Side-chain changes in an antibody Fv modelled against a DUF1797 family protein

The starting design is an antibody Fv modelled against a DUF1797 family protein from Streptococcaceae, where it sits across a strand, nearby acidic loops and one face of a helix. All structures and outcomes here are computed predictions of binding, not measurements.

Target sequence: MKSHLLAIMNRLNRLVEGGDPKETYNFEREGEVMLTVSYSPEDEAFALRYPKQKDASLFDDIDLVAIEIYDMIY

Starting design: VH: EVQLLESGGGLVQPGGSLRLSCAASGFTLSDRPSSWVRQAPGKGLEWVSAIIGTRGSSYYADSVKGRFTISRDNSKNTLYLQMNSLRAEDTAVYYCAKEQRLVVYWGQGTLVTVSS VL: DIQMTQSPSSLSASVGDRVTITCRASQSVVYRLNWYQQKPGKAPKLLIYAASSLQSGVPSRFSGSGSGTDFTLTISSLQPEDFATYYCQQTYKLVGWTFGQGTKVEIK

Backbone model:
């Protein structure tokens, strides 16, 4: 059984565990990048970057990040 | 037992500077984001700035970017807002605010008046 | 930015009335929505956090509901001390909180 949300959570958890603020994951819909996600251990926050948005959106709740990604992709 | 106390407001001419302080007790400011929120007379609430993380990364509303600087002194558990190049539209009550476990705590506010 | 639109901007009501104020977000904030009461010269007072959780010390006549983009604050039986301005606030994003423009509740 495949779960979109579980796959998203696994990627987010790897960003947290990796601890490299320069590491990013792209999330795509129909071949188009909808957002790029990174994690800052020093800020204890995710940064979500959207193609048309000047500034990153910041979150310190992994569940909210997963919901946002899910809504953007599916 | 959580308390936030702002100080440093006052009357200043356009182009002037002020430094606001927010002394915190009952929690540690570096644990969660700390923010400044302002309210112009008779107007609504506007988020101004926040500092996040243990290193203290700073974020600003477009209306104050380049003019205001948020900082934090962890040894004094105190948040600061340095306001430079003040304009009449910066006239407001400035609140210190902090989210802890989904609850937002507020100080009493300090009035900044920018007038010739 | 997440735009927060309150409705109505003001209302007149009598003691004992049921009052409903709505808040619409321009995108989903899931459940990260607070309601405040503010009286002249005072700091905002938190009433409801996380859309529906009643803050300690707030009377049970206040309640919040909704999720996603549409939220409601209800005062079941308006009291004299409830005449104030009410604001909603999203805390969905870690920085860049935005507030509704306010709803002034006046005595009829």
């Amino acid at each position: 059984m495949k779960s979109h949300l579980l796959a998203i959570m696994n990627r987010l958890n790897r960003l947290v565990e990796g601890g490299d603020p320069k590491e990013t994951y792209n999330f795509e819909r129909e071949g188009e990048v909808m957002l790029t996600v990174s994690y800052s251990p020093e800020d204890e926050a995710f940064a979500l970057r959207y193609p048309k948005q000047k500034d990153a959106s910041l979150f310190d709740d992994i569940d909210l990040v997963a919901i946002e990604i899910y809504d953007m992709i599916y | 037992e959580v308390q936030l106390l702002e100080s440093g407001g006052g009357l200043v001419q356009p182009g002037g500077s002020l430094r606001l302080s927010c002394a915190a007790s009952g929690f540690t400011l570096s644990d969660r984001p700390s923010s400044w929120v302002r309210q112009a007379p008779g107007k609504g609430l506007e988020w101004v700035s926040a500092i996040i993380g243990t290193r203290g990364s700073s974020y600003y509303a477009d209306s104050v970017k380049g003019r205001f600087t948020i900082s934090r002194d962890n040894s004094k558990n105190t948040l600061y807002l340095q306001m430079n190049s003040l304009r009449a539209e910066d006239t407001a009550v400035y609140y210190c605010a902090k989210e802890q476990r989904l609850v937002v705590y507020w100080g009493q506010g300090t009035l900044v008046t920018v007038s010739s | 930015d997440i735009q927060m639109t309150q409705s109505p901007s003001s209302l007149s009501a009598s003691v004992g009335d049921r009052v409903t104020i709505t808040c619409r977000a321009s995108q989903s904030v899931v459940y990260r929505l607070n309601w405040y009461q503010q009286k002249p010269g005072k700091a905002p007072k938190l009433l409801i956090y996380a859309a529906s959780s009643l803050q300690s010390g707030v009377p049970s006549r206040f309640s919040g509901s909704g999720s996603g983009t549409d939220f409601t604050l209800t005062i079941s039986s308006l009291q004299p001390e409830d005449f104030a301005t009410y604001y909603c606030q999203q805390t969905y994003k870690l920085v860049g909180w935005t507030f509704g423009q306010g709803t002034k509740v006046e005595i009829k």

Heavy- and light-chain residues carry the prefixes H: and L:, and residues without a prefix belong to the target. Numbering runs sequentially along each chain and follows no antibody scheme.

CDR-L3 lies along the target strand from Ser57 to Phe59, with L:Leu94 forming a backbone hydrogen bond to Leu58. L:Val30 and L:Tyr92 meet the helix, while CDR-H2 reaches Glu42, Asp43 and Leu58. Salt bridges join H:Arg32 to Asp60, H:Arg55 to Glu42, H:Lys65 to Asp55 and L:Arg32 to Asp61. Each variant is built on and compared with the working design, the best found up to that point.

The first variant combines L:Arg32Asn in CDR-L1 with L:Lys93Gln in CDR-L3 and ranks far lower. Originally, L:Arg32 pairs with Asp61 and rests against Leu64, while L:Lys93 hydrogen-bonds to Ser57 and lies against Ser57 and Phe59. Both replacements are shorter, neutral amides. The variant cannot be placed reliably on the target, and the two effects cannot be separated.

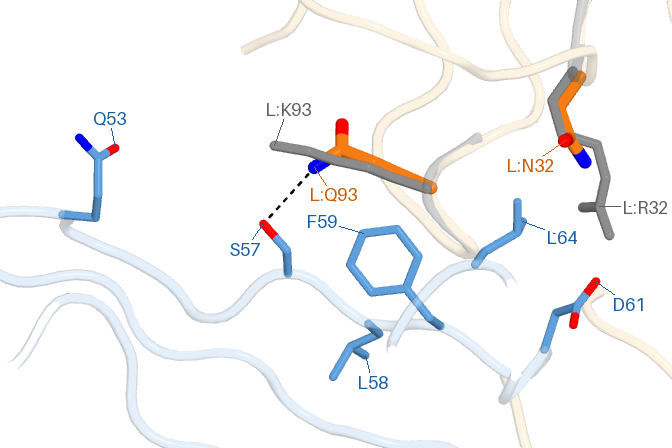
L:Arg32Asn and L:Lys93Gln near target Ser57, Phe59, Asp61 and Leu64, with old side chains in gray, new ones in orange and target residues in blue. Throughout, dashed lines are the polar contacts of just the one model drawn; the discussion ignores those that don't recur across predictions.

L:Lys93Ala, made alone, also ranks far lower and yields no dependable binding arrangement. Alanine has neither the amino group that can bond to Ser57 nor the hydrocarbon stretch that can lie against Phe59. This suggests that the position needs enough side chain to cover the strand.

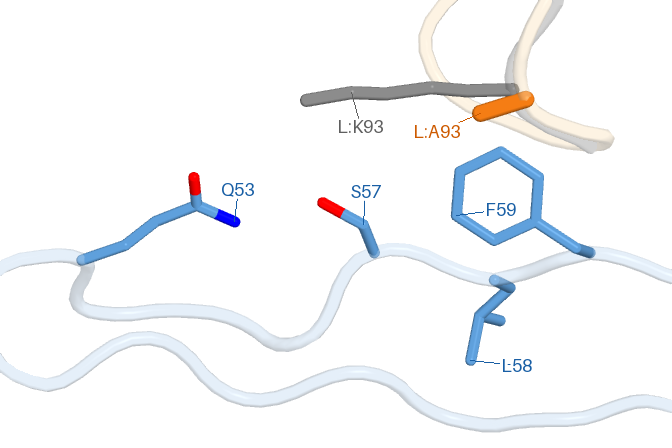
L:Lys93Ala, overlaid on the earlier pose, beside target Ser57, Leu58 and Phe59.

With H:Thr54Ser in CDR-H2, the ranking is essentially unchanged. Threonine only grazes Glu42, whereas serine makes hydrogen bonds to Glu44, including one involving the backbone. These bring no predicted advantage, perhaps because water can satisfy the same groups, and the change is not kept.

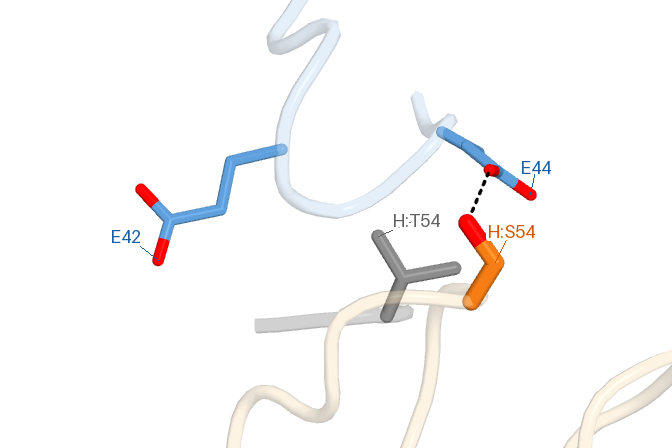
H:Thr54Ser beside target Glu42 and Glu44.

Pairing H:Thr54Asp with L:Lys93Gly gives a variant that ranks far lower, with its position on the target uncertain. Aspartate brings negative charge to a site that bordered Glu42, and glycine removes the side chain that covered Ser57 and Phe59. The alanine result suggests that glycine could be enough to cause the drop, so the effect of aspartate remains unknown.

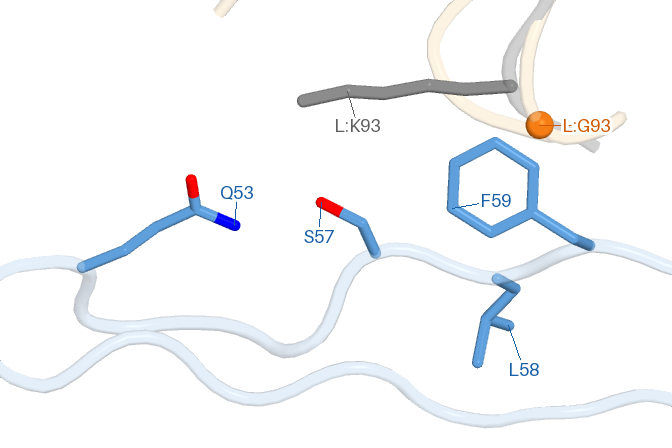
L:Lys93Gly, overlaid on the earlier pose, near target Ser57, Leu58 and Phe59.

L:Arg32Gly together with L:Leu94Asn ranks far lower, again without a trustworthy model of the complex. Glycine gives up the side chain that met Asp61 and Leu64. Asparagine puts a polar amide where leucine nestled against Leu58, Phe59 and Asp60 while bonding to the Leu58 backbone. Losing that nonpolar cover is a plausible cost, although it is not tested alone.

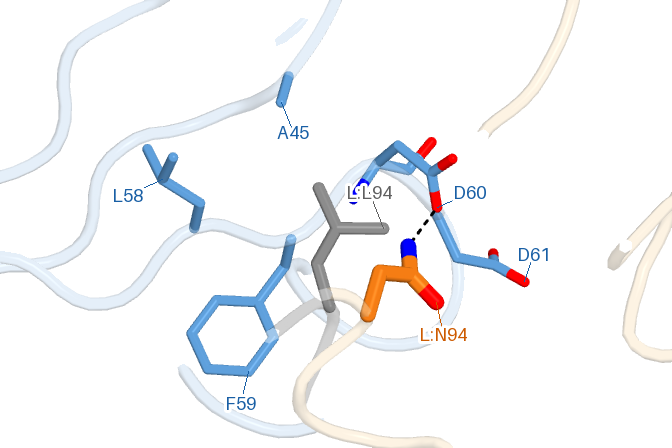
L:Leu94Asn near target Leu58, Phe59 and Asp60.

The combination of L:Val30Leu and L:Tyr92Trp ranks lower, and its placement is unresolved. In the working design, valine touches Leu64 and Ile67 on the helix, and tyrosine lies against Phe59 and Leu64 while hydrogen-bonding to Glu68. Both replacements add bulk, and tryptophan lacks the hydroxyl. Crowding or loss of the hydrogen bond could be responsible.

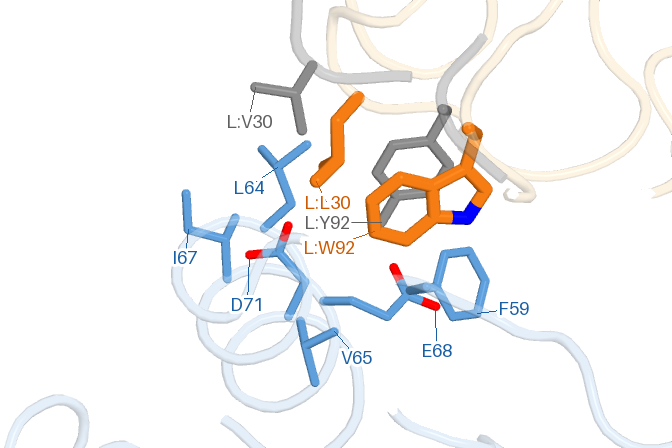
L:Val30Leu and L:Tyr92Trp near target Phe59, Leu64, Ile67 and Glu68.

H:Tyr59Phe in CDR-H2 ranks about level with the working design. Either aromatic ring rests on Leu58, which suggests that the ring provides the contact and the hydroxyl adds little here. Tyrosine stays.

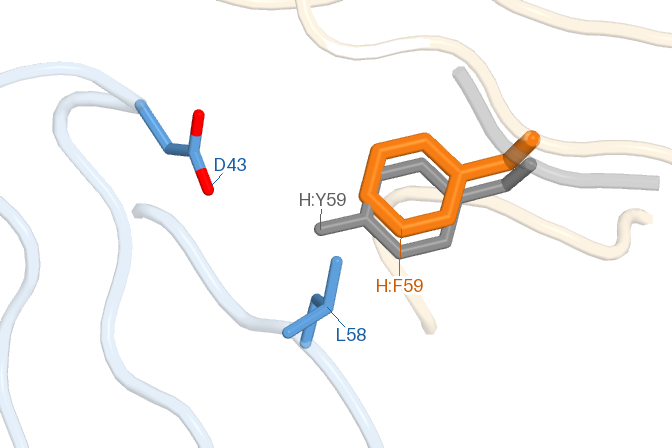
H:Tyr59Phe beside target Asp43 and Leu58.

H:Arg32Lys in CDR-H1 ranks higher. Arginine forms a salt bridge with Asp60, whereas lysine keeps the positive charge but makes only marginal contact with that residue. The contacts do not explain the gain, though the result indicates that this particular bridge is dispensable. The change enters the working design.

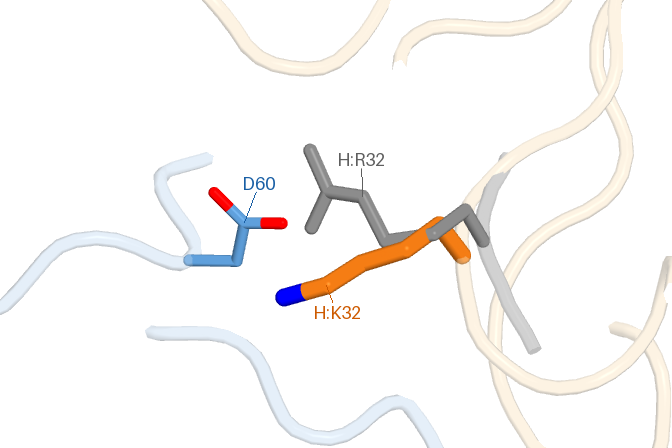
H:Arg32Lys near target Asp60.

A variant carrying H:Glu99Arg in CDR-H3 and L:Lys93Leu ranks higher. The glutamate has no consistent contact with the target, but arginine forms a salt bridge with Asp60, reversing the charge near an acidic loop. Leucine trades the lysine's hydrogen bond and contact with Ser57 for nonpolar contact with Phe59. Position L:93 can therefore do without a charge, and hydrocarbon bulk may be what it needs. Neither change can be credited separately, and both are carried forward.

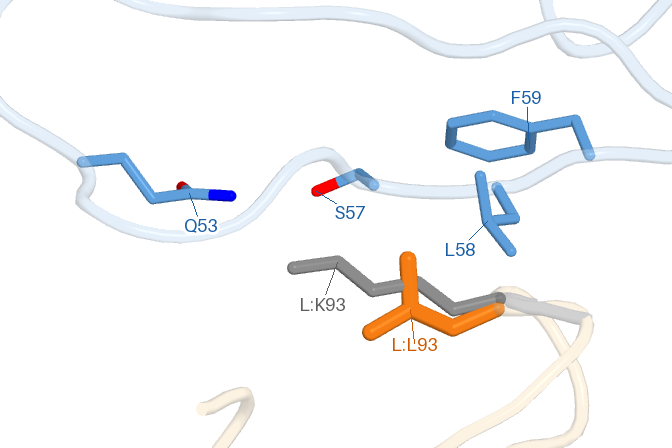
L:Lys93Leu beside target Ser57, Leu58 and Phe59.

On its own, L:Tyr92Trp ranks far lower and leaves the binding arrangement uncertain. This isolates the loss of the tyrosine, which spans Phe59 and Leu64 and bonds to Glu68. The larger indole probably cannot fit between strand and helix while offering the same hydrogen bond.

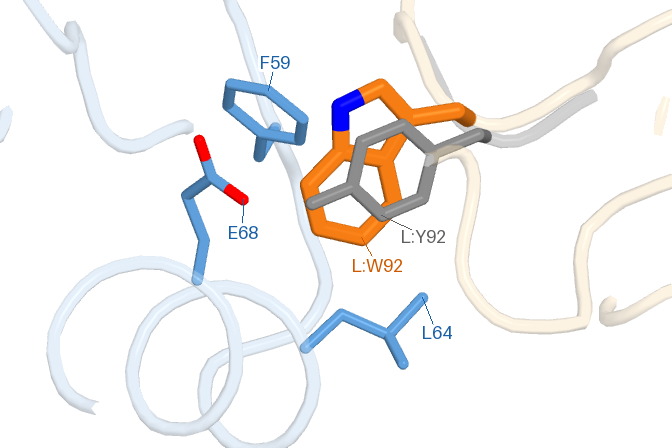
L:Tyr92Trp near target Phe59, Leu64 and Glu68.

H:Tyr59Phe combined with H:Arg99Lys ranks far lower. Phenylalanine still meets Leu58, lysine still pairs with Asp60, and H:Lys65 regains a salt bridge with Asp55, so the contacts do not account for the drop. Because phenylalanine was tolerated in the starting design, suspicion falls on lysine, which lacks arginine's broad hydrogen-bonding group. The background has changed since then, however, and this remains an inference.

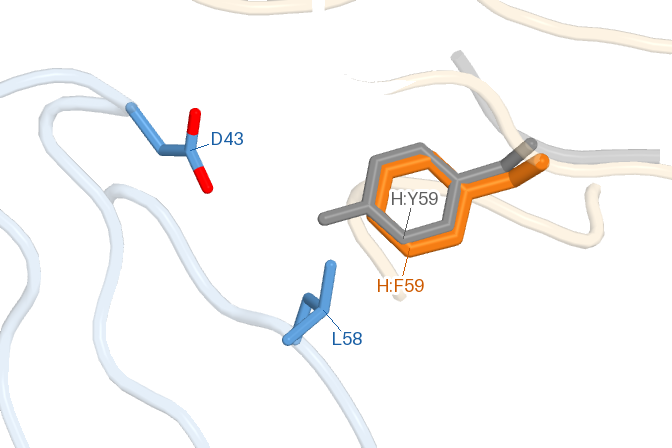
H:Tyr59Phe with target Asp43 and Leu58.

Making L:Tyr31Met in CDR-L1 leaves the design ranking lower. Tyrosine brushes Asp61 and Leu64, while methionine keeps no lasting contact. The rigid ring may shield the edge of the interface or support its own loop better than a flexible side chain does.

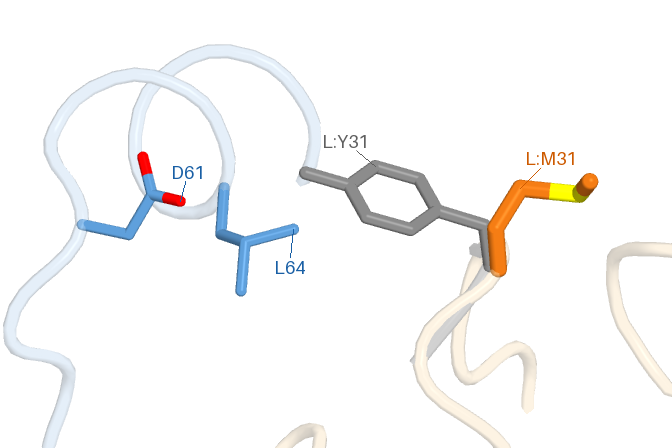
L:Tyr31Met near target Asp61 and Leu64.

H:Arg101Asp in CDR-H3 ranks higher. Neither residue maintains contact with the target, and added negative charge is not an obvious match for an acidic site. An indirect effect on the loop that carries H:Arg99 is possible, but the contacts offer no explanation. The working design takes up the aspartate.

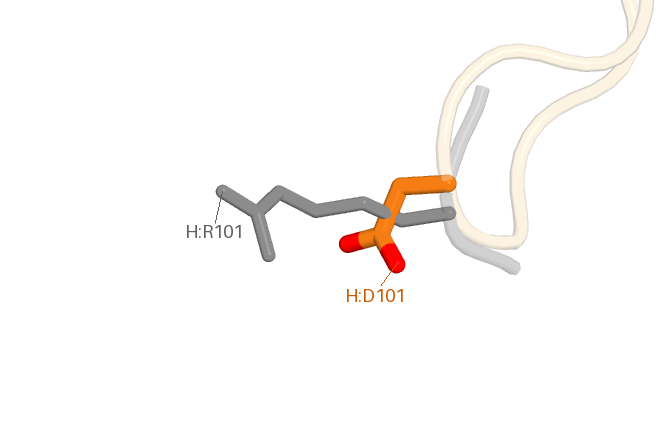
H:Arg101Asp, with no target residue close enough to be drawn.

With H:Ile52Asp and H:Tyr59Lys together, the design ranks far lower and has no well-defined place on the target. Isoleucine previously lay against Asp43, where aspartate would be expected to meet repulsion. Lysine replaces the ring on Leu58 with a flexible, charged chain. Either mismatch could contribute.

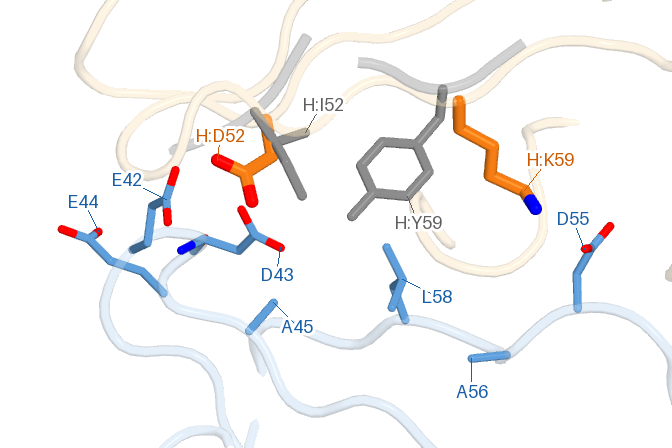
H:Ile52Asp and H:Tyr59Lys, overlaid on the earlier pose, near target Asp43, Asp55 and Leu58.

H:Thr54Lys makes no appreciable difference to the ranking and is not adopted. By this stage, H:Thr54 has a backbone-to-backbone hydrogen bond with Glu42, which lysine preserves without adding a salt bridge. A contact made through the backbone would explain why this position tolerates such different side chains.

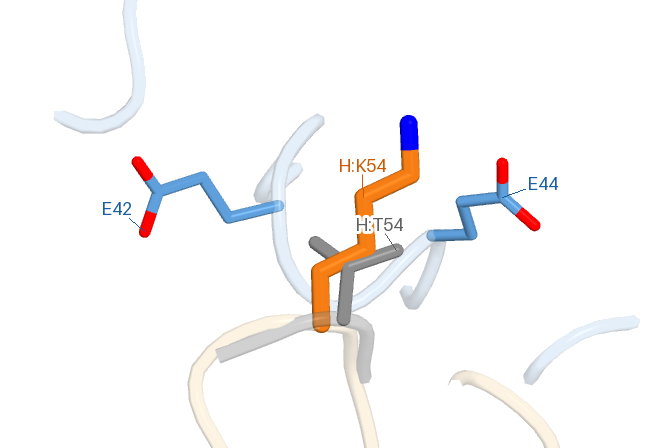
H:Thr54Lys beside target Glu42 and Glu44.

The pair H:Ile52His and H:Tyr59Phe ranks far lower. Histidine keeps the contact with Asp43 and adds a hydrogen bond to its backbone, and phenylalanine stays on Leu58. However, H:Ser57 loses its hydrogen bond to Asp43 and L:Val95 loses contact with Leu58, while H:Asp62 moves away from the like-charged Asp55. The histidine ring may displace its neighbours, although neither change is isolated in this background.

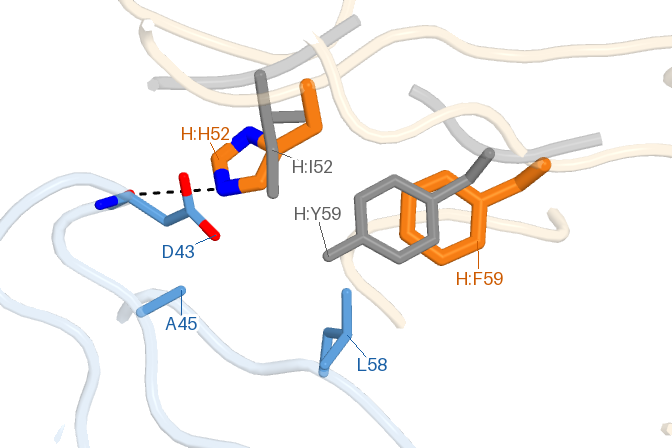
H:Ile52His and H:Tyr59Phe near target Asp43, Ala45 and Leu58.

Tested alone, L:Arg32Gly ranks about the same as the working design. The Asp61 salt bridge disappears and only a glancing contact with Leu64 remains, but L:Tyr31 now lies against Leu64 and Ile67 and hydrogen-bonds to the Leu64 backbone. Elsewhere, L:Val95 leaves Leu58 and H:Asp62 leaves Asp55. The tyrosine appears to compensate, which suggests that the earlier paired losses at L:32 may owe more to the CDR-L3 changes. Arginine is retained.

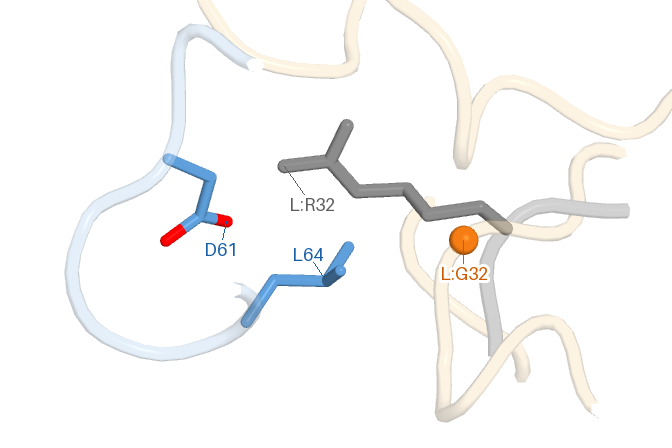
L:Arg32Gly near target Asp61 and Leu64.

H:Ser57His with L:Val95Arg ranks far lower, and the complex cannot be modelled with confidence. The serine hydrogen-bonded to Asp43, and the valine touched the nonpolar Leu58. Both replacements are much larger, and arginine adds a charge beside a hydrophobic residue, so crowding at either site is plausible.

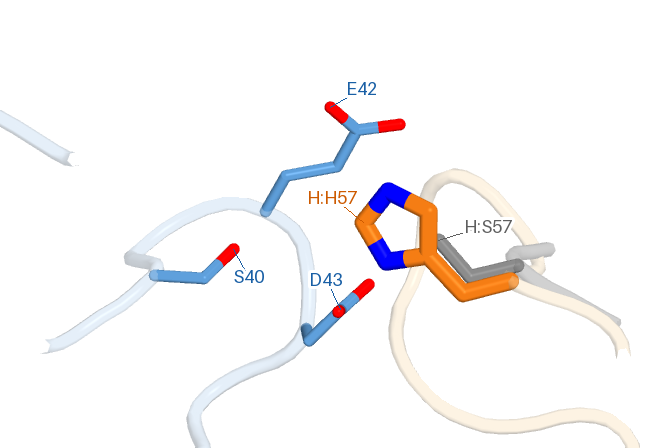
H:Ser57His, overlaid on the earlier pose, near target Ser40, Glu42 and Asp43.

The best design overall carries H:Arg32Lys, H:Glu99Arg, H:Arg101Asp and L:Lys93Leu. It ranks far higher than the starting design, and its interface is predicted with confidence.

Final design: VH: EVQLLESGGGLVQPGGSLRLSCAASGFTLSDKPSSWVRQAPGKGLEWVSAIIGTRGSSYYADSVKGRFTISRDNSKNTLYLQMNSLRAEDTAVYYCAKRQDLVVYWGQGTLVTVSS VL: DIQMTQSPSSLSASVGDRVTITCRASQSVVYRLNWYQQKPGKAPKLLIYAASSLQSGVPSRFSGSGSGTDFTLTISSLQPEDFATYYCQQTYLLVGWTFGQGTKVEIK

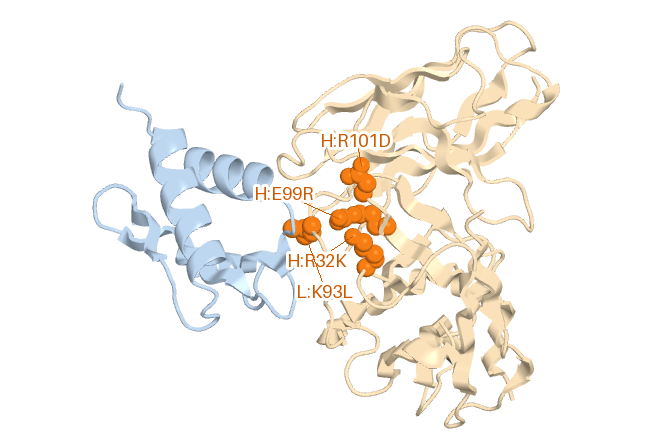
The final complex, with the target in pale blue, the binder in pale orange and side chains that differ from the start as orange spheres.

The predictions favor a binder that covers the target's Leu58, Phe59 and Leu64 with well-fitted nonpolar and aromatic side chains. CDR-L3 carries much of this interface. Tyrosine at L:92 links strand and helix and bonds to Glu68, leucine at L:93 meets Phe59, and leucine at L:94 lies along the strand with a backbone bond to Leu58. Valines at L:30 and L:95 and aromatic rings at L:31 and H:59 complete the cover.

Around this patch, the favored design places arginine at H:99 against Asp60, and isoleucine at H:52 and a small hydroxyl at H:57 against Asp43. Lysine at H:32 and aspartate at H:101 are preferred to arginine for reasons the contacts do not reveal. H:54 accepts serine or lysine, and the bridge from L:32 to Asp61 can be lost without a clear predicted cost, so extra polar contacts are no guarantee of a higher rank.

The clearest changes to avoid are tryptophan at L:92, a very small side chain at L:93 and methionine at L:31. On the weaker evidence of paired changes, the predictions also disfavor lysine at H:99 or H:59, aspartate or histidine at H:52, a polar residue at L:94, and bulky replacements at H:57 and L:95.